Designing a minibinder against ribosomal protein bS20

The target is small ribosomal subunit protein bS20 from Verrucomicrobiota.

Target sequence: MANTKASLKDIRQIEKRTEHNKQVRSRLKTLARKVKAARATGDSDQAKSAARDYIAASDKAAKSSIIHPNKANRHKASVSDLVR

Starting binder sequence: NEELIEMILIGIRIINIPLDEFEEFEDDPDAAEELEGEASEIEAAAQRILAQIAEPEAAGRARSRRFRRATRRFRREVRRFRRERRRQRRRRNQ

Folding the sequences together gives this model.
């Protein structure tokens, strides 16, 4: 008999990881847009808050191997002025 | 048979996730590497599902209209995924 139950478990795990990875990437895009919008309106408090969230999410995503560490470093550099 | 159909439907969802991401990250070489790793895992999953579909039909459940429809859709999506993956790899290597 084929080992369908074990295969199904593995496939469900892959789906969960793949969907989670996509959600993390989507959140990073949303945070980047929030920073850009807050800079454009001059809302310093909102820009700093969004920048802190963006850095934290970038670091977490790199630690989980969802994005490359080089990409996380570029993300953090792009908002570093807001958190100094 | 219900488990195999579920596996096929999950496979279709998984295959479609990374293709959208390729278009958004064309100009970022690190993004392409990230997605290629994920695409390789998805290809391996697709190969496992295809192997399960190819097993001999010992019971009538494998011949259901629902199973055949899901299988046909899955094979179509796998072909599409493999074509797009080859296109993206060529672009990155050039």
């Amino acid at each position: 008999m084929a080992n369908t139950k074990a295969s199904l478990k593995d496939i469900r795990q892959i789906e969960k990881r793949t969907e989670h990875n996509k959600q993390v990437r989507s959140r990073l895009k949303t945070l980047a847009r929030k920073v850009k919008a807050a800079r454009a309106t001059g809302d310093s408090d909102q820009a700093k808050s969004a920048a802190r969230d963006y850095i934290a999410a970038s670091d977490k995503a790199a630690k989980s191997s969802i994005i490359h560490p080089n990409k996380a470093n570029r993300h953090k550099a792009s908002v570093s002025d807001l958190v100094r | 048979n219900e488990e195999l159909i579920e596996m096929i439907l999950i496979g279709i969802r998984i295959i479609n996730i990374p293709l959208d991401e390729f278009e958004e990250f064309e100009d970022d070489p690190d993004a392409a590497e990230e997605l290629e790793g994920e695409a390789s895992e998805i290809e391996a999953a697709a190969q496992r599902i295809l192997a399960q579909i190819a097993e001999p039909e010992a019971a009538g459940r494998a011949r259901s209209r629902r199973f055949r429809r899901a299988t046909r859709r899955f094979r179509r999506e796998v072909r599409r995924f493999r074509r797009e993956r080859r296109r993206q790899r060529r672009r990155r290597n050039q």

All structures and binding changes described here are computed predictions, not experimental observations.

Q: Does I10H+D30Y leave predicted binding better or worse than in the parent, the best design so far, which here is the starting binder?

A: Neither; predicted binding is about equal, so the parent stays. Binder H10 gives up isoleucine's contact with target I11 but hydrogen bonds to target E15. Binder Y30 trades a salt bridge to target R74 for packing against target H68, N70, K71 and R74. The gains and losses may cancel.

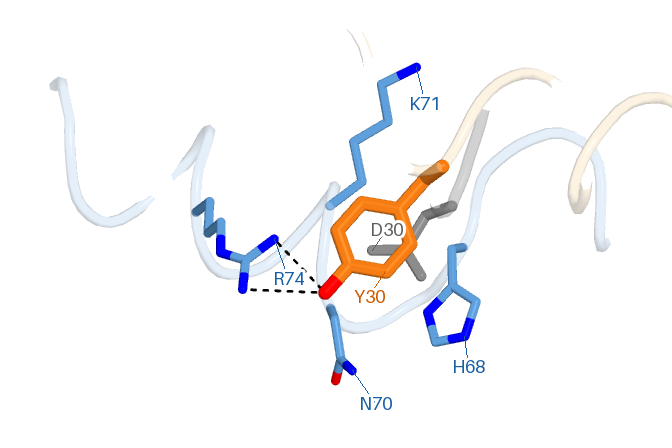
D30Y beside target H68, N70, K71 and R74, with the old side chain gray, the new one orange and target residues blue. Here and below, any dashes link polar atoms that lie close in one sampled model; only those that persist from model to model count as bonds in the text.

Q: Could you help me check whether E21D+D28F makes a better binder than the parent?

A: No, they are predicted to be on par, and the parent stays. Binder D21 forms salt bridges with target K22, R25 and K29, where glutamate paired only with K29. In the binder's loop, however, F28 loses aspartate's bridges to target K71 and R74 and only grazes K29, perhaps offsetting that gain.

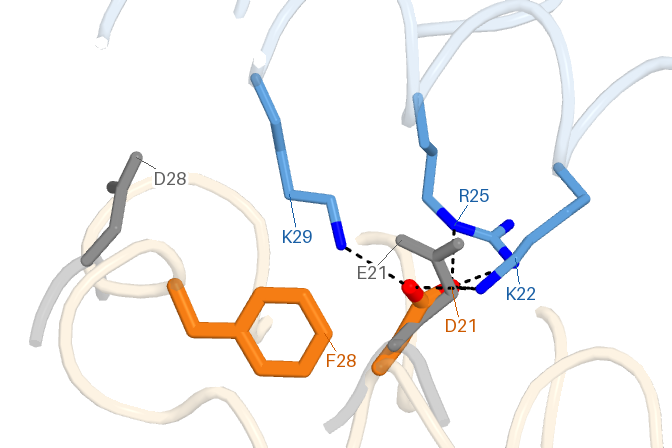
E21D and D28F near target K22, R25 and K29, with the old binder overlaid on the new pose.

Q: Would D30T+E41L+Q52S disrupt binding?

A: No, modelled binding looks undisturbed, though the mutations are not kept. Binder T30 holds target R74 by a hydrogen bond instead of a salt bridge. Binder L41 loses its charge pairing with target R17 but lies against R17 and I14, while the shorter S52 drops the hydrogen bond to target T4. These polar links seem replaceable.

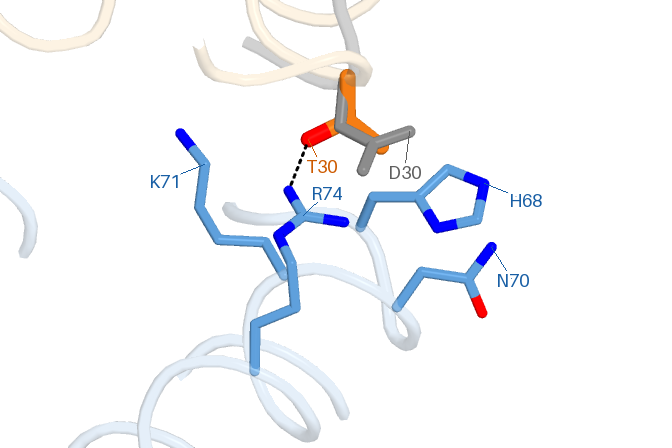
D30T with target H68, N70, K71 and R74.

Q: Does F22W+Q52E strengthen binding?

A: Yes, predicted binding is stronger, and this becomes the parent. Binder E52 keeps glutamine's hydrogen bond to target T4 and adds one to S7; a carboxylate is a good partner for such hydroxyl-bearing residues. Binder position 22 has no lasting target contact with either ring, so any effect there is probably indirect. This step cannot separate the two mutations.

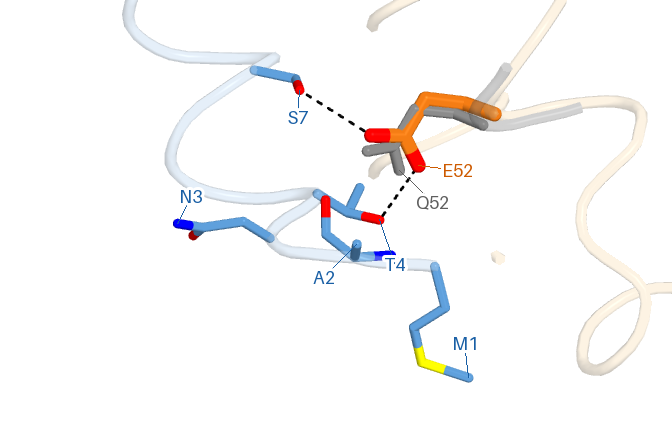
Q52E with target M1, A2, N3, T4 and S7.

Q: Tell me, does E21M+P56L leave binding better or worse?

A: Better, by prediction, and both mutations are carried forward. Binder M21 rests against target K22 and R25, as glutamate does in the parent, but without the salt bridge to R25. Binder L56 brushes target M1, where proline made no steady contact. Removing proline may steady the second helix, although neither mutation can be credited alone.

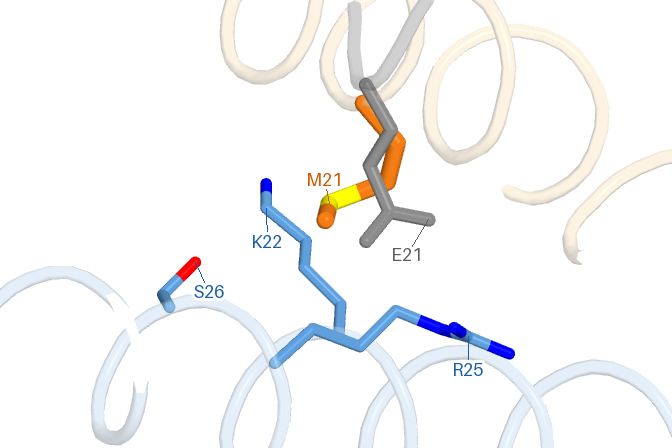
E21M with target K22, R25 and S26.

Q: I would welcome your view: is the E34W+I49W version a better binder?

A: No, it is predicted to be far poorer and is dropped. Binder W34 leans on target R25 but loses glutamate's salt bridges to R25 and K71. Binder W49 keeps the contact with target I11 and also reaches I14, while binder D28 and D30 lose bridges elsewhere. The bulky rings may unsettle the fit against this basic surface.

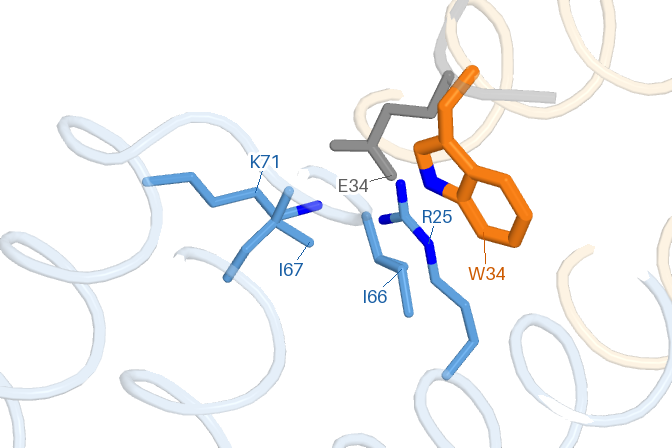
E34W with target R25, I66, I67 and K71.

Q: Would E34R+E52M disrupt binding?

A: Yes, modelled binding suffers, so the parent stays. Binder R34 finds the backbone of target S65 and touches I67 and H68, but it puts a positive charge where glutamate paired with target R25 and K71, a likely penalty. Binder M52 also exchanges the hydrogen bond to target T4 for packing against S7.

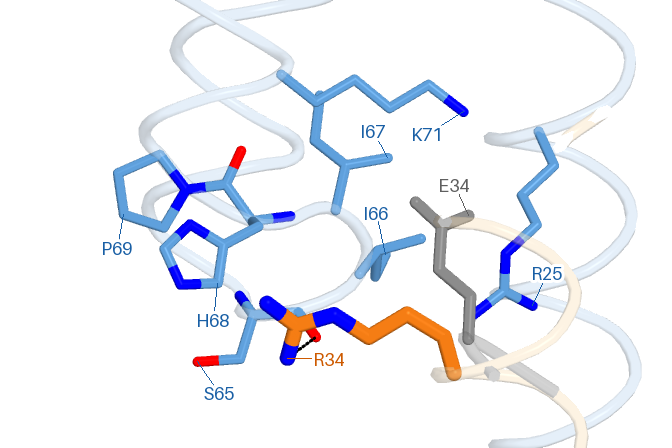
E34R with target R25, S65, I66, I67, H68, P69 and K71.

Q: Does L35W+R48F strengthen binding?

A: No, predicted binding gets much weaker, and both are discarded. Binder L35 sits against target R25, whereas W35 finds no stable partner, and the bridge from binder E34 to that arginine disappears. Binder F48 settles on target S7, where arginine only skimmed D10 and I14. Disturbance around target R25 is a plausible cause.

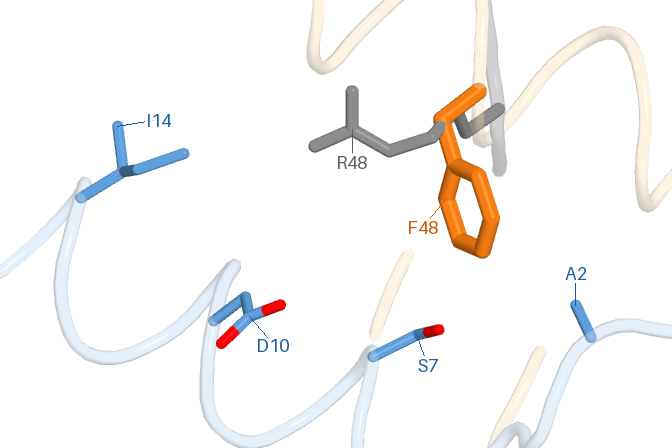
R48F with target A2, S7, D10 and I14.

Q: Is binding better or worse with D28I+E34D?

A: Worse, in the prediction, so the parent stands. Binder I28 gives up a salt bridge to target K71 for contact with K29. Binder D34, though shorter than glutamate, retains the bridges to target R25 and K71. Since an earlier step tolerates losing binder D28, the contacts do not clearly explain this result.

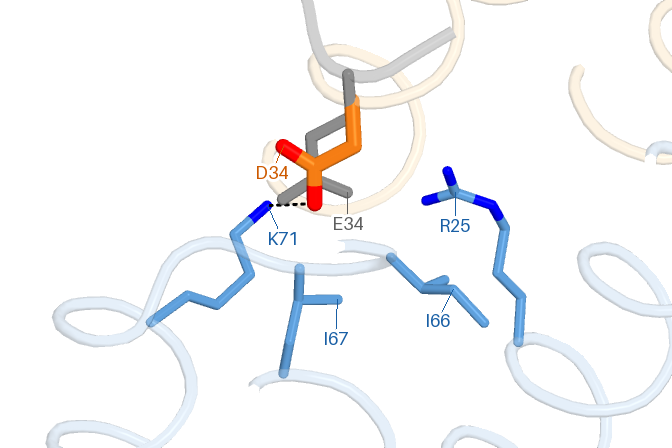
E34D with target R25, I66, I67 and K71.

Q: Please check this one with me: does I17W+E24D+E52N make a better binder?

A: No, the computed result is a far poorer binder, which is set aside. Binder W17 touches the same target residues as isoleucine, T18, E19 and K22, and N52 keeps the hydrogen bond to target T4. Binder D24 loses its bond to target S26, and binder I14 parts from target I11 and I14. The large tryptophan may pry the neighbouring packing apart.

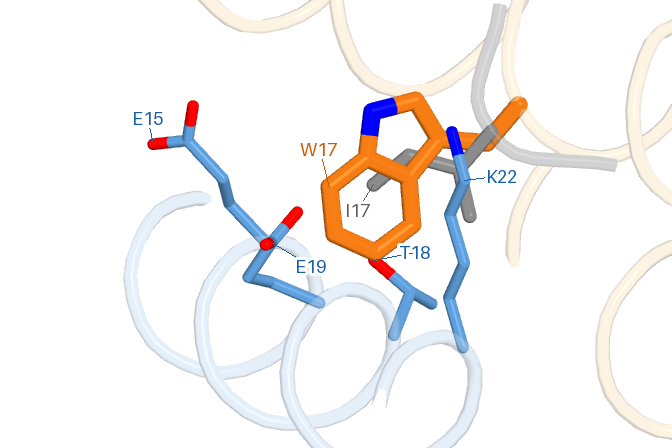
I17W with target E15, T18, E19 and K22.

Q: Would M7L+M21E+D30E disrupt binding?

A: No, predicted binding looks undisturbed, and the parent is retained. Binder L7 covers target S7, L8 and I11 as methionine does, suggesting that either hydrophobic side chain serves. Binder E21 regains a salt bridge to target R25 as binder E34 loses its own, and E30 keeps the bridge to target R74 but not to K71.

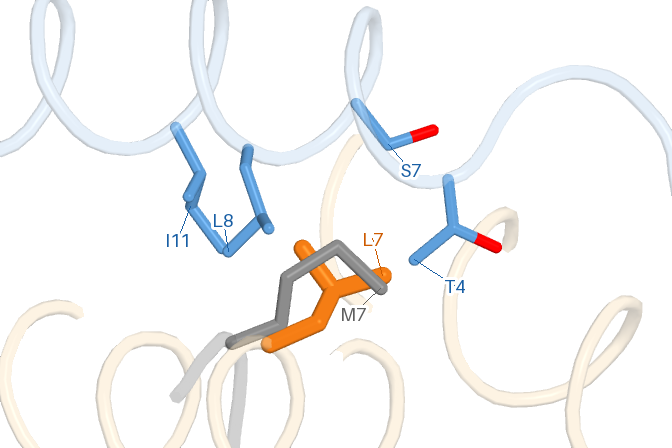
M7L with target T4, S7, L8 and I11.

Q: Does R13N+E38Y strengthen binding?

A: No, modelled binding weakens, and neither is kept. Binder N13 replaces a salt bridge to target E15 with hydrogen bonds to E15 and E19. Binder Y38 hydrogen bonds to target N21 but loses the bridge to R25. Each mutation removes a charge that complements the target, which may account for the decline.

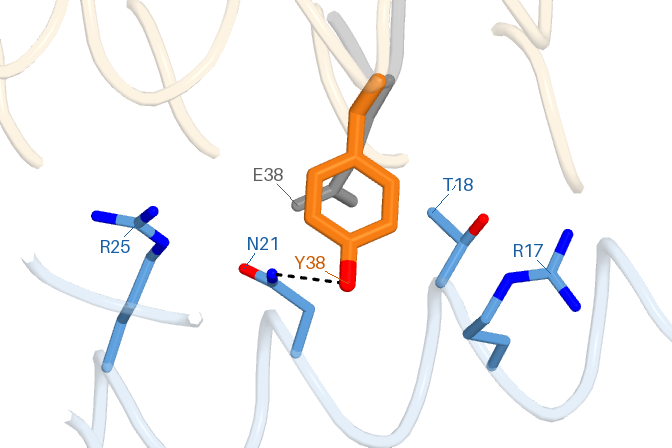
E38Y with target R17, T18, N21 and R25.

Q: Tell me whether I17S+F25E+R48H leaves binding better or worse.

A: Far worse, as computed, so the parent stays. Binder S17 only grazes target T18, where isoleucine spans T18, E19 and K22. Binder E25 swaps aromatic packing against target R25 and K29 for salt bridges to K29 and K71, and H48 gains a hydrogen bond to target S7. The new polar links apparently cannot repay the lost nonpolar contact.

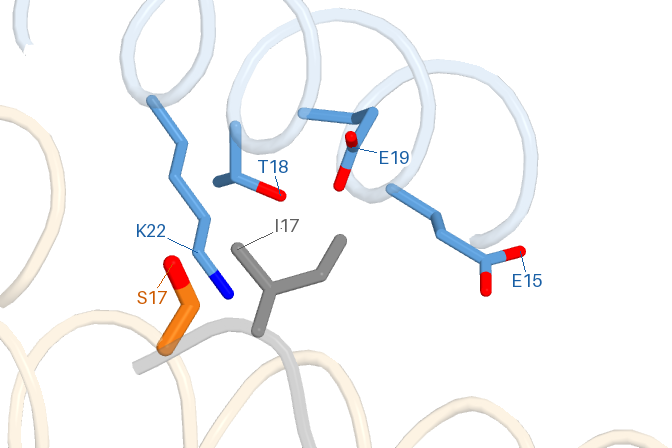
I17S with target E15, T18, E19 and K22.

Q: Can you help me decide whether E6D+D27L+I49A gives a better binder?

A: It gives a much poorer one in the prediction and is dropped. Binder D6 preserves the contacts with target L8 and R12, but L27 loses a salt bridge to target K29, and A49 no longer reaches target I11. Binder M7 also leaves target S7 and L8, so the hydrophobic patch may be loosening.

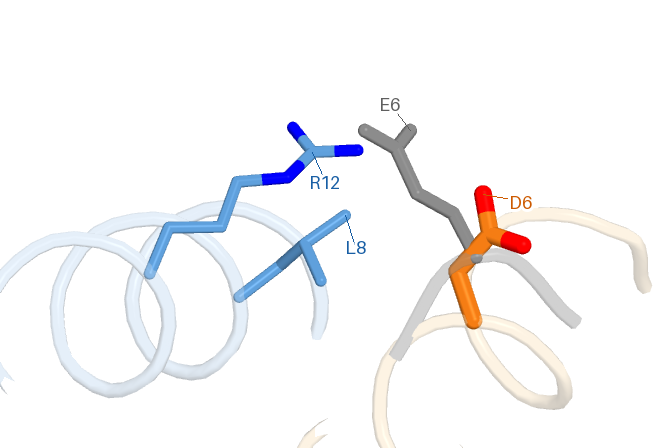
E6D with target L8 and R12.

Q: Would E3F+E24Q disrupt binding?

A: No, binding is expected to stay about the same, and the parent remains. Binder F3 lies against target T4, K5 and L8, which glutamate only skims, yet brings no evident benefit. Binder Q24 keeps the hydrogen bonds to target S26 and K29, suggesting that this position needs no charge.

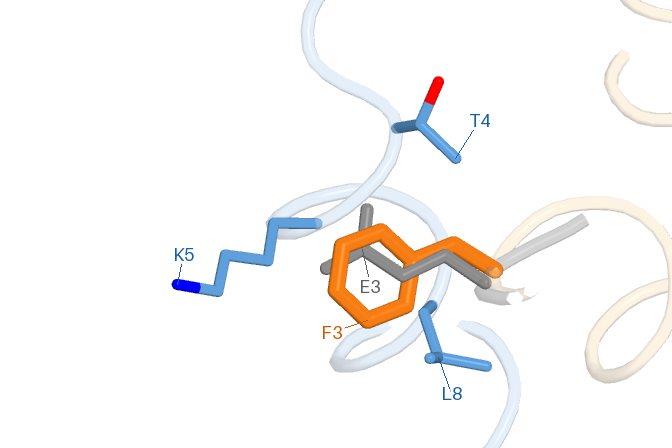
E3F with target T4, K5 and L8.

Q: Does F25M+E41A+L56M strengthen binding?

A: No, predicted binding gets weaker, and the parent stays. Binder M25 loses the ring's packing against target R25 and K29. Binder A41 loses the bridge to target R17 and, unlike the earlier leucine, scarcely reaches target I14. Binder M56 loses a light touch on target M1. Reduced packing is a plausible common thread.

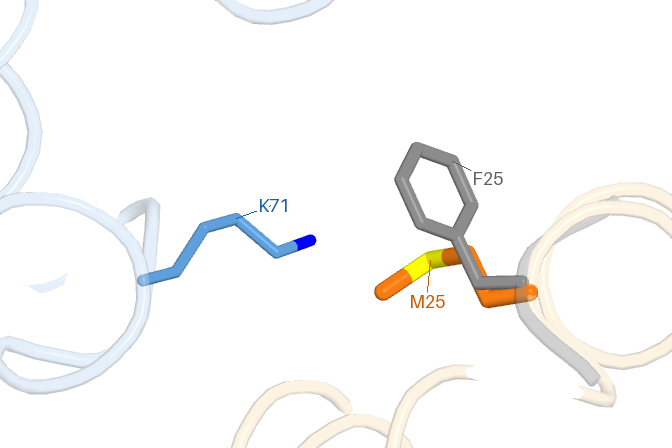
F25M near target K71, with the old binder overlaid on the new pose.

Q: I would value a second opinion: is E34Q+E38N a better binder than the parent?

A: No, it is modelled as poorer and is not kept. Binder Q34 makes backbone-mediated hydrogen bonds with target R25 and H68, and N38 bonds to target N21. But the acids' salt bridges to target R25 and K71 are gone, and neutral amides seem weak substitutes on this basic patch.

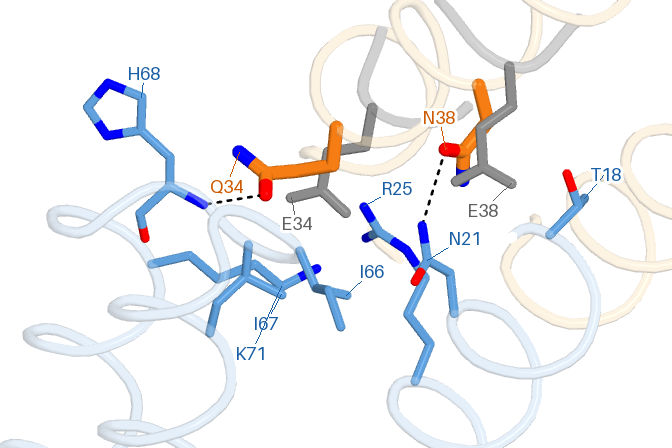
E34Q and E38N with target T18, N21, R25, I66, I67, H68 and K71.

Q: Does P18I+M21E+E52Q leave binding better or worse?

A: Better, by prediction, and it becomes the parent. Binder E21 restores the salt bridge to target R25, and Q52 hydrogen bonds to target S7 instead of T4; both are returns to starting residues. Binder position 18 makes no steady target contact before or after. Replacing its proline may stabilize the first helix, though the contacts alone do not settle this.

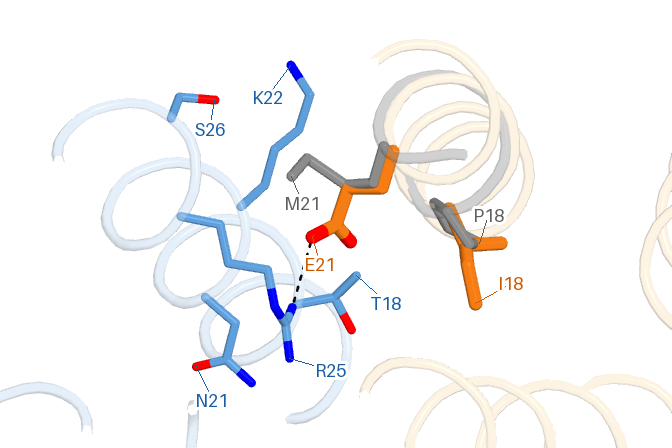
M21E and P18I with target T18, N21, K22, R25 and S26.

That design is the best overall: NEELIEMILIGIRIINIILDEWEEFEDDPDAAEELEGEASEIEAAAQRILAQIAELEAAGRARSRRFRRATRRFRREVRRFRRERRRQRRRRNQ

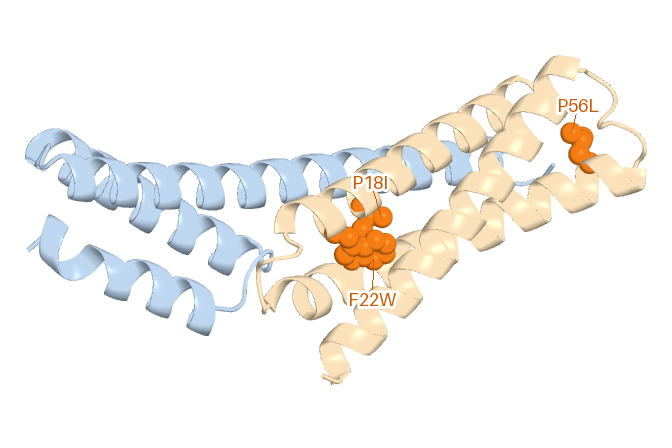
The whole final complex, with the target pale blue, the binder pale orange and side chains that differ from the start as orange spheres.

It is predicted to bind far better than the start, yet differs only by P18I+F22W+P56L. Of these, only L56 touches the target, at M1. The gain may therefore come largely from better-formed helices presenting the existing interface, although no mutation is tested alone.

The predictions favor a binder that lays medium-sized hydrophobic side chains along the target's helix: methionine or leucine at 7 against target L8, I49 against target I11, I14 against target I14 and E15, and I17 across target T18 to K22. They also favor keeping binder F25 and L35 against target R25, and enough side chain at 41 to reach target I14.

Around that packing, they favor complementary charge, especially binder E34 and E38 facing the target's R25 and K71 patch, and probably binder R13 facing target E15. Binder positions 3, 21, 30 and 52 look more forgiving. With the caution that these mutations come in groups, the predictions argue against tryptophan at binder 17, 35 or 49, very small residues at 17 or 49, replacing glutamate at 34, and leaving prolines within the helices.